Scientist: The target is a DUF4176 domain-containing protein from Bacillota: MIPLEMPSLLPLGSVVTLKEGSKRIMIIGRLQRDKQTGEWFDYAAVLWPEGLIRSDRVFLFNQEDIRLIHFIGLQDRYEFEFRSVLEEKWKELEQEDKQ

The starting nanobody, numbered sequentially along its chain, is: QVQLQESGGGLVQPGGSLRLSCAASGFSISKRHMYWVRQAPGEGREWVSVINPSGSRTYYADSVKGRFTIARDNVKNTLYLLMDSLKSDDTAVYYCAAPADEIAMVNGEYHWGQGTQVTVSS

The two are predicted to dock like this:
Amino acid sequence: MIPLEMPSLLPLGSVVTLKEGSKRIMIIGRLQRDKQTGEWFDYAAVLWPEGLIRSDRVFLFNQEDIRLIHFIGLQDRYEFEFRSVLEEKWKELEQEDKQ
Amino acid sequence: QVQLQESGGGLVQPGGSLRLSCAASGFSISKRHMYWVRQAPGEGREWVSVINPSGSRTYYADSVKGRFTIARDNVKNTLYLLMDSLKSDDTAVYYCAAPADEIAMVNGEYHWGQGTQVTVSS
């Protein structure tokens, strides 16, 4: 279920801390589907600053799981245009869940 | 010790309904995404449904959407699956699954129950 009012998706490269964790993680994907379970998540992220160099751990989470935003990534014309594509897909997924 | 125990399976006619329960012990489900997964004979696992910690987000496989409802009771530490309009294709062992970590992970590890058999036949 998507929240009644949804804030805009954070751009790639944003660094956050989750409510259930203390480590900083950097967003590397948005509107991600876990192919194993079929579940959709708002974000995929890796540890900051490690990235994938010492781990292939990729965290999957949603807007409501974020406790703190440390950095907001690049927001230019190309990012805004693609964000609109993602938000349209999000609306399609919301409509499917309501049905 | 972490345990998940499913119950509520059985034999039912097509079009019937069942309610599955999964009692968790040794950990709290309140901060975890919780899953129902089924496996029919000779087939791989199918991830049927998921519910986030607060219950505000749910997801269903296309094969069960509109017919199954996932729910959780964090106070009772119990997960539920209400299955309506059952079909022969729903025949499978149904497992409750919890991620080993509170934060979901790509290729993450899961705790599994022993499963409960659901059989839909005329």

Colleague: The structures and binding effects are all predictions, not measurements, and may be mistaken.

Scientist: The first round is Val50→Leu in the binder's CDR2, where valine rests against target Glu39. Tighter or looser binding?

Colleague: Far looser, by prediction. No reliable bound arrangement emerges, perhaps because the longer leucine lacks room beside Glu39. Valine stays.

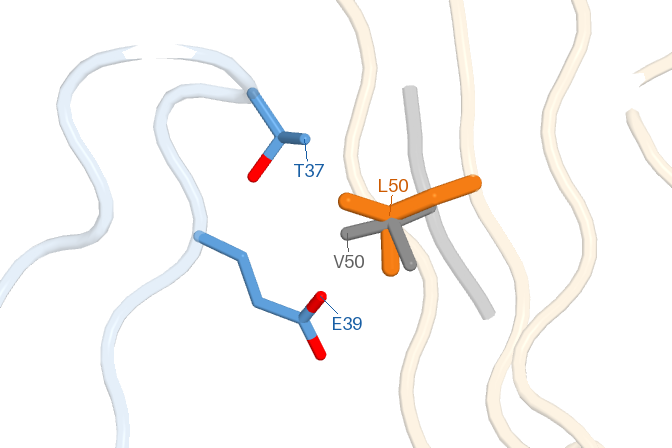
Val50→Leu is shown near target Thr37 and Glu39, with the old side chain gray, the new one orange and target residues blue. In every panel, a dashed line is a polar contact in that particular model; a bond that most other predictions lack is treated as absent in the text.

Scientist: Ser56 in CDR2 only grazes target Met1 and Glu64. Would you keep Ser56→Met or drop it?

Colleague: Either way; predicted binding hardly shifts, so serine stays. Methionine just brushes Met1, and binder Tyr59 loses its packing against target Trp40.

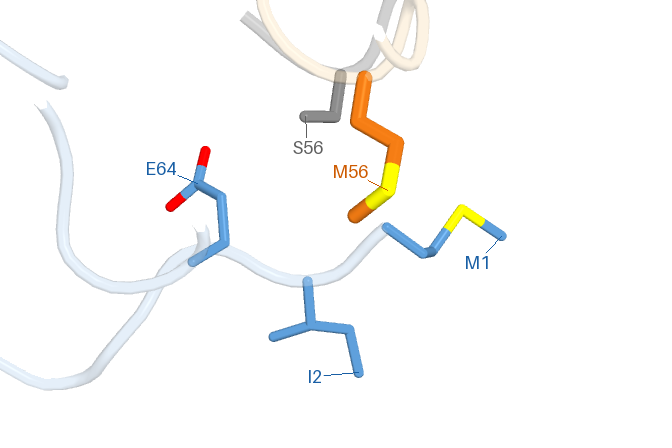
Ser56→Met is shown with target Met1, Ile2 and Glu64.

Scientist: Asn107 in CDR3 lightly touches target Gln36. What would you expect from Asn107→Gly?

Colleague: Expect roughly unchanged binding. Glycine keeps that faint contact, suggesting the side chain contributes little. We stay with the starting design.

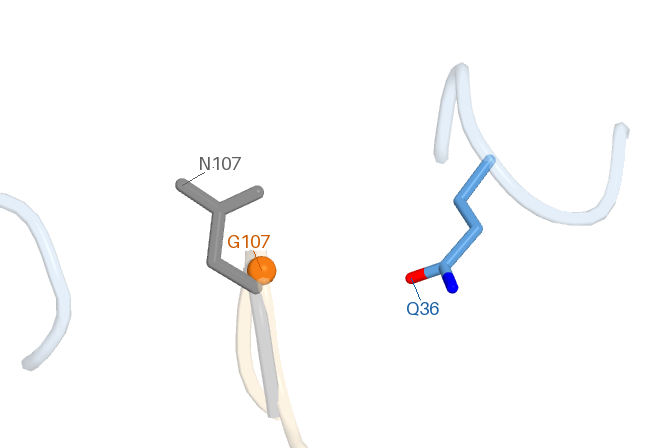
Asn107→Gly appears beside target Gln36.

Scientist: Ala104 in CDR3 sits against target Phe41 and makes a backbone-to-backbone hydrogen bond with target Leu60. I wonder whether Ala104→Glu makes a weaker binder.

Colleague: Yes, much weaker in the prediction, with no convincing complex. A charged carboxylate probably suits those hydrophobic neighbours poorly.

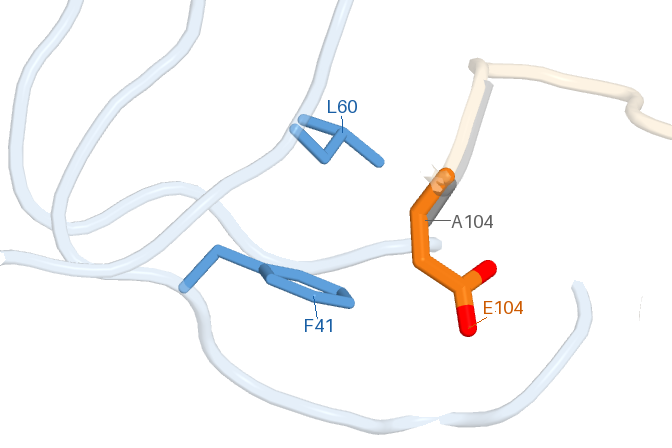
Ala104→Glu is drawn with target Phe41 and Leu60.

Scientist: I need a binder at least as good as the incumbent, our best so far. Does Val50→Lys, back at the contact with target Glu39, clear that bar?

Colleague: No, it is predicted to fall far short, with no dependable pose. Lysine might seem a natural partner for glutamate, but this result and leucine's suggest that space matters more here than charge.

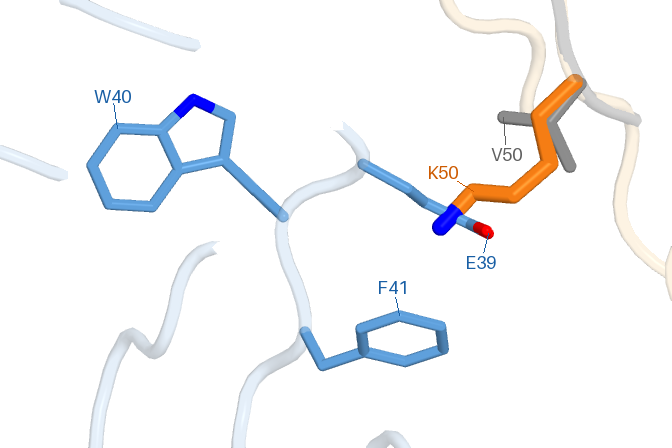
Val50→Lys is laid onto the earlier design's pose, near target Glu39, Trp40 and Phe41.

Scientist: Met105 in CDR3 lies across the target's Arg57, Val58 and Phe59. Tighter or looser after Met105→Leu?

Colleague: Looser, as modelled. Leucine keeps target Arg57 and Phe59 but loses Val58. Methionine's longer, unbranched chain probably follows this surface better, and it stays.

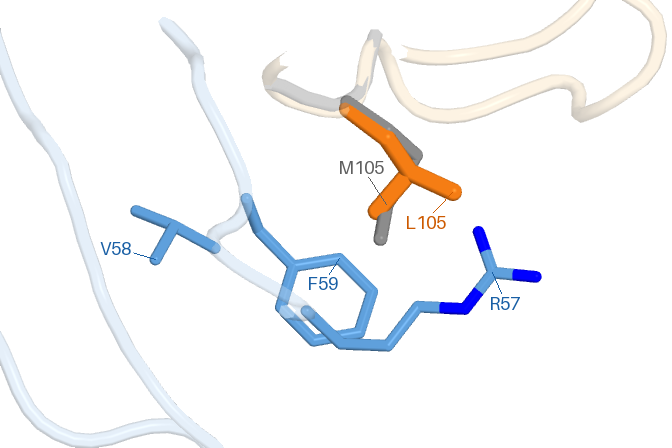
Met105→Leu is shown with target Arg57, Val58 and Phe59.

Scientist: Binder Thr58, in CDR2, skims target Met1 and Asp97. Would you keep Thr58→Ile or drop it?

Colleague: Keep it; predicted binding improves, making this the incumbent. Isoleucine only brushes Asp97, while binder Lys65 gains packing against target Gln99. These small changes don't clearly explain the gain.

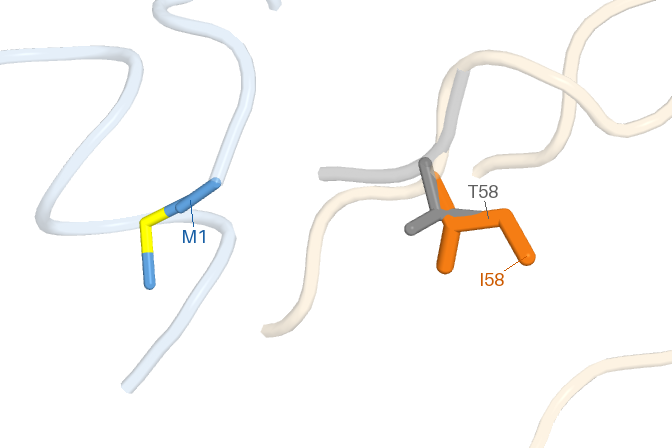
Thr58→Ile appears near target Met1.

Scientist: What would you expect from Ala104→Trp, where the binder's alanine meets target Phe41 and Leu60?

Colleague: Expect much weaker binding. No credible complex is found. Tryptophan is hydrophobic like those neighbours, but its double ring is probably too large where the two backbones come so close.

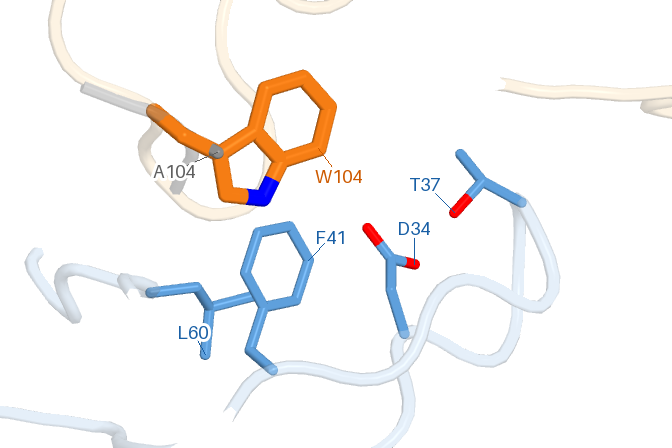
Ala104→Trp is drawn among target Asp34, Thr37, Phe41 and Leu60.

Scientist: With Ile58 in place, binder Ser56 just grazes target Glu64. Might Ser56→Met make this version a weaker binder?

Colleague: Not weaker, just about equivalent in the prediction. Methionine finds no lasting contact, and binder Lys65 leaves target Gln99 at no evident cost. Serine stays again.

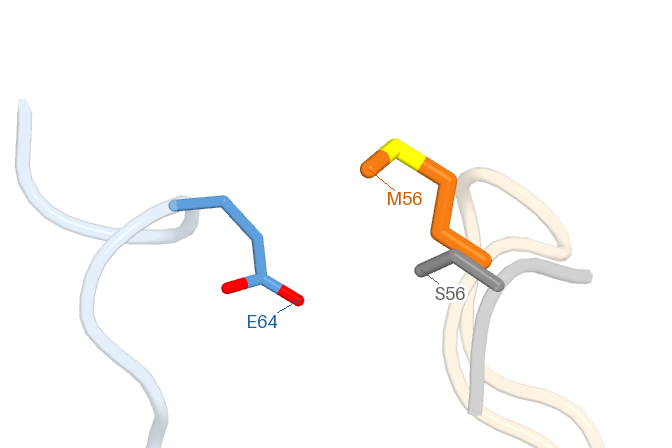
Ser56→Met is shown beside target Glu64.

Scientist: This round pairs His33→Asn with Ile58→Phe. His33, in CDR1, hydrogen-bonds to target Glu39 and packs against it and Phe41; binder Ile58 skims target Asp97. Does the pair at least match the incumbent?

Colleague: No, it is predicted to fall far short, without a trustworthy pose. The smaller asparagine may be unable to bridge Glu39 and Phe41 as histidine's ring does, but either replacement could be responsible.

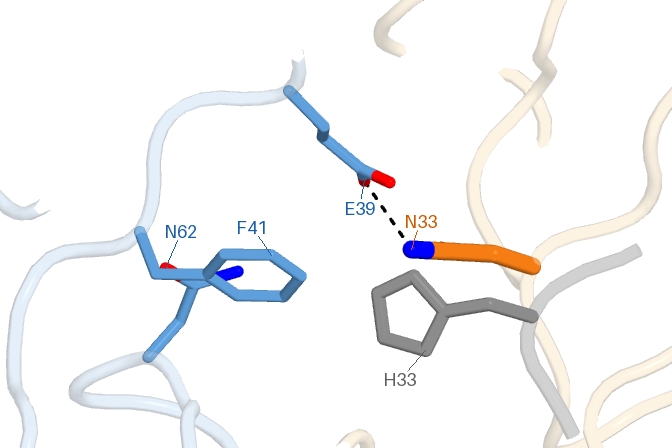
His33→Asn appears with target Glu39, Phe41 and Asn62.

Scientist: Val106 in CDR3 packs against target Val58 and Leu60, and its backbone hydrogen-bonds to that of Val58. Tighter or looser after Val106→Leu?

Colleague: Looser, by prediction, although leucine keeps all those contacts. Binder Lys65 loses target Gln99, but that was harmless earlier, so the contacts leave this unexplained. Valine's branching near the backbone may better support an extended, strand-like shape.

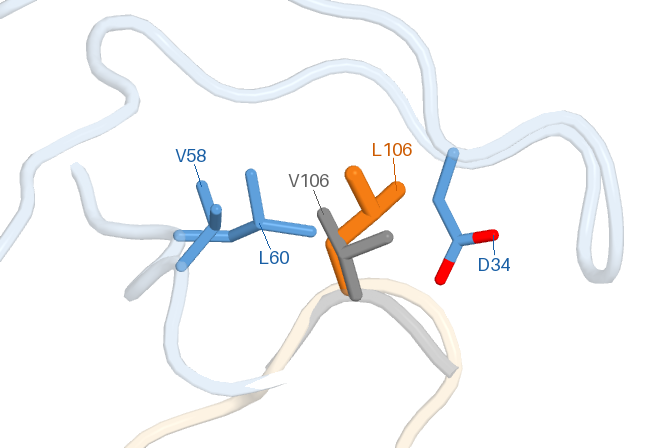
Val106→Leu is drawn with target Asp34, Val58 and Leu60.

Scientist: Neither Ser28 in CDR1 nor Ala100 in CDR3 touches the target consistently. Would you keep Ser28→Thr with Ala100→Thr, or drop them?

Colleague: Either way; computed binding is about the same. Neither threonine engages the target, and binder Lys65 again parts from target Gln99. The incumbent stands.

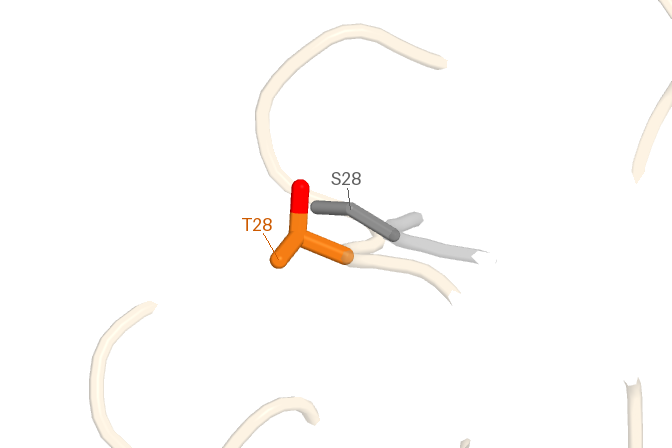
Ser28→Thr is shown with no target residue close enough to draw.

Scientist: Tyr110 in CDR3 has only glancing contact with target Asp34, Gln36 and Thr37. What would you expect from Tyr110→Arg?

Colleague: Expect roughly unchanged binding. Arginine forms a salt bridge with Asp34 and a hydrogen bond to Gln36, but binder Tyr35 loses its hydrogen bond to target Glu39, and binder Lys65 its contact with target Gln99. Gains and losses may cancel, and tyrosine stays.

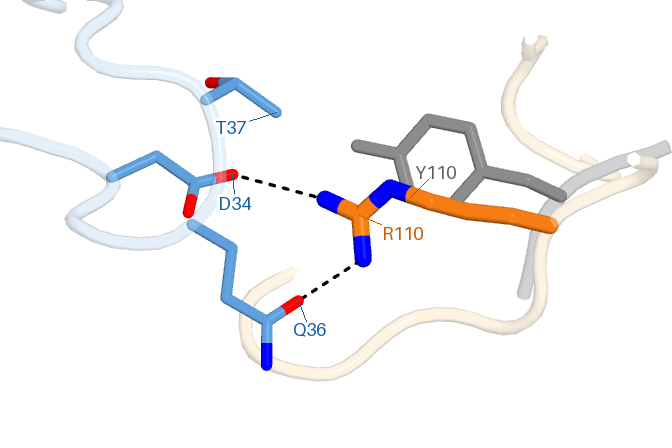
Tyr110→Arg appears near target Asp34, Gln36 and Thr37.

Scientist: Returning to the binder's alanine against target Phe41 and Leu60, can you tell me whether Ala104→Val weakens binding?

Colleague: Not weaker; predicted stronger, in fact, and it becomes the incumbent. Valine keeps the Phe41 contact and backbone hydrogen bond, and adds packing against Leu60. It seems to fill a small hydrophobic space without glutamate's charge or tryptophan's bulk.

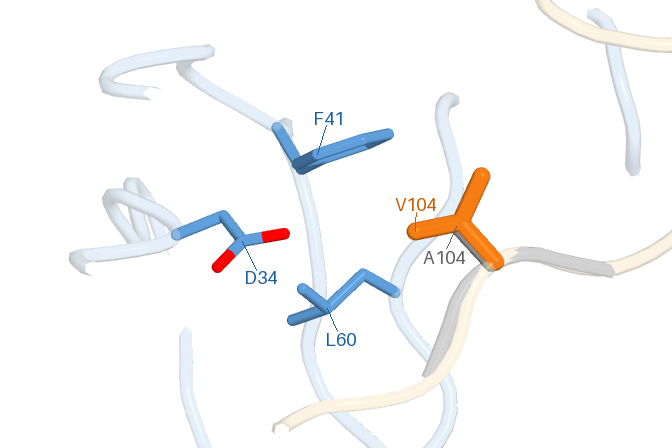
Ala104→Val is shown with target Asp34, Phe41 and Leu60.

Scientist: Next come Arg57→His and Val104→Leu together. Binder Arg57, in CDR2, forms salt bridges with target Asp42 and Glu64 and hydrogen-bonds to Asn62; binder Val104 nestles against target Phe41 and Leu60. Does this variant clear the incumbent's bar?

Colleague: No, it falls far short in the prediction. Histidine touches and hydrogen-bonds to Glu64, but both salt bridges and the Asn62 contact disappear. Leucine retains Phe41 and the backbone bond but loses packing against Leu60. Lost charge and poorer fit could both contribute; this round cannot separate them.

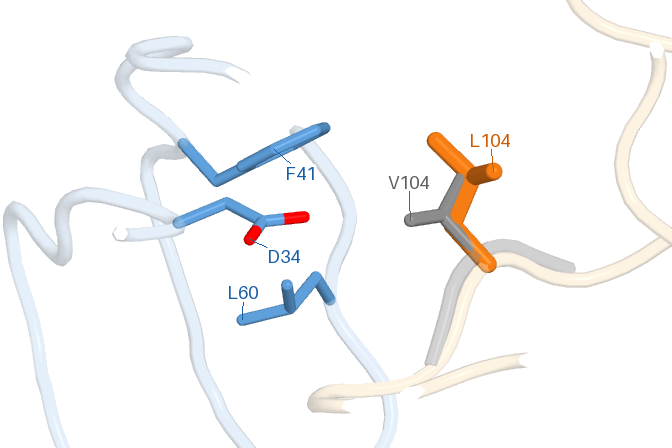
Val104→Leu is drawn with target Asp34, Phe41 and Leu60.

Scientist: In CDR3, Asp101 has no regular target contact, while Glu102 sits near the similarly charged target Glu20. Tighter or looser after Asp101→Gly with Glu102→Pro?

Colleague: Tighter, as modelled, so both join the incumbent. Gly101 still has no stable contact, while Pro102 rests against Glu20. Binder Tyr59 and Met105 also pick up packing against target Trp40 and Val58, respectively. Relief of charge repulsion and a better-shaped loop are plausible reasons, though neither replacement can take sole credit.

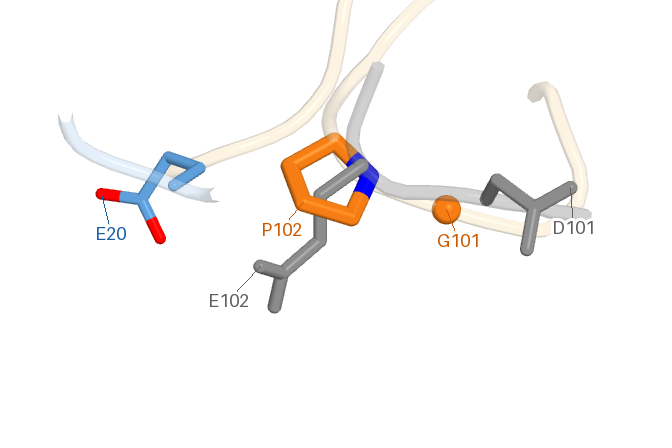
Glu102→Pro and Asp101→Gly are shown with target Glu20.

Scientist: Binder Asn107 still only brushes target Gln36. Would you keep Asn107→Gln or drop it?

Colleague: Either way; predicted binding scarcely moves, so asparagine stays. Glutamine touches Gln36 just as lightly, and binder Ser56 loses a hydrogen bond that it makes to target Glu64 in the incumbent. As with glycine, this position looks tolerant.

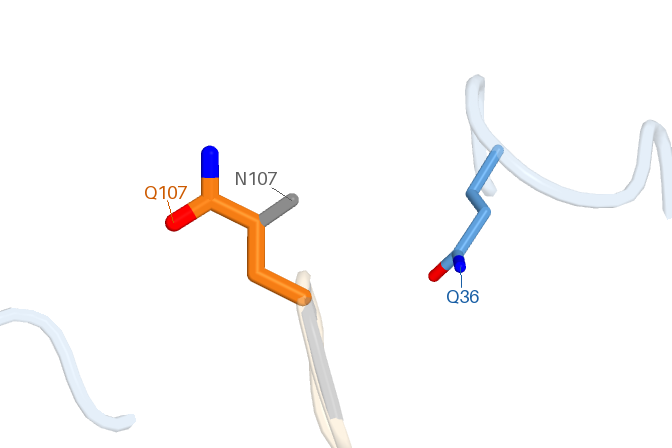
Asn107→Gln appears beside target Gln36.

Scientist: What would you expect from Pro102→Gly, replacing the binder proline that leans on target Glu20?

Colleague: Expect weaker binding, so proline stays. Glycine makes no lasting target contact. Binder Tyr59 loses its packing against target Trp40 and its hydrogen bond to that residue's backbone, and target Glu64 hydrogen-bonds to binder Asn52 instead of Ser56. Since glycine is also uncharged, proline probably offers packing or rigidity beyond simply removing the acid.

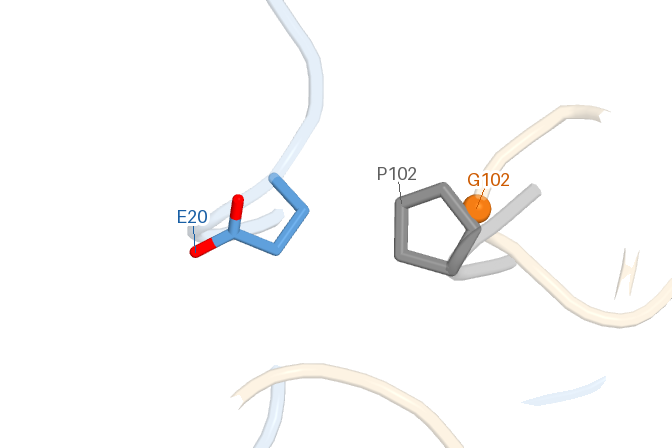
Pro102→Gly is drawn near target Glu20.

Scientist: Which design comes out best overall?

Colleague: The one carrying Thr58→Ile, Asp101→Gly, Glu102→Pro and Ala104→Val. It is predicted to bind far better than the start, with a confidently modelled interface. Its sequence is: QVQLQESGGGLVQPGGSLRLSCAASGFSISKRHMYWVRQAPGEGREWVSVINPSGSRIYYADSVKGRFTIARDNVKNTLYLLMDSLKSDDTAVYYCAAPAGPIVMVNGEYHWGQGTQVTVSS

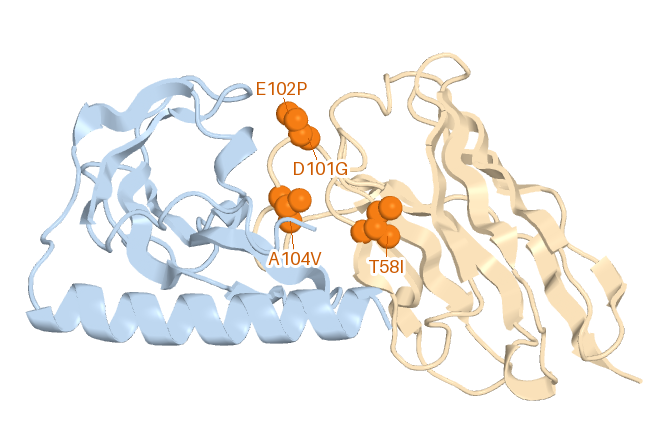
The whole final complex is shown with the target pale blue, the binder pale orange and the side chains that differ from the start as orange spheres.

Scientist: What does this target want from a binder?

Colleague: The predictions favor a hydrophobic CDR3 stretch, positions 103 to 106, whose backbone pairs with target Val58 and Leu60. Binder Ile103 covers target Leu18, Glu20 and Phe59. Shape appears to matter alongside hydrophobicity: valine does best of those tried at 104, while methionine at 105 and valine at 106 each beat leucine. Near target Glu20, the favored design has binder Lys31 supplying a salt bridge, and Gly101 with Pro102 in place of two acids.

Around target Glu39, it keeps the binder's compact Val50 and hydrogen bonds from His33 and Tyr35. The binder's aromatic Trp47 meets target Gln36 and Thr37, its Tyr59 meets target Trp40, and its positive Arg57 pairs with target Asp42 and Glu64. Of this group, only Val50 is varied alone, so the others' importance is less certain. Isoleucine is preferred to threonine at binder position 58, for unclear reasons.

The predictions argue against longer side chains at binder position 50, an acid or great bulk at 104, and glycine, or probably an acid, at 102. The replacements at the edges, at 56, 107 and 110, make little predicted difference, even when one adds a salt bridge.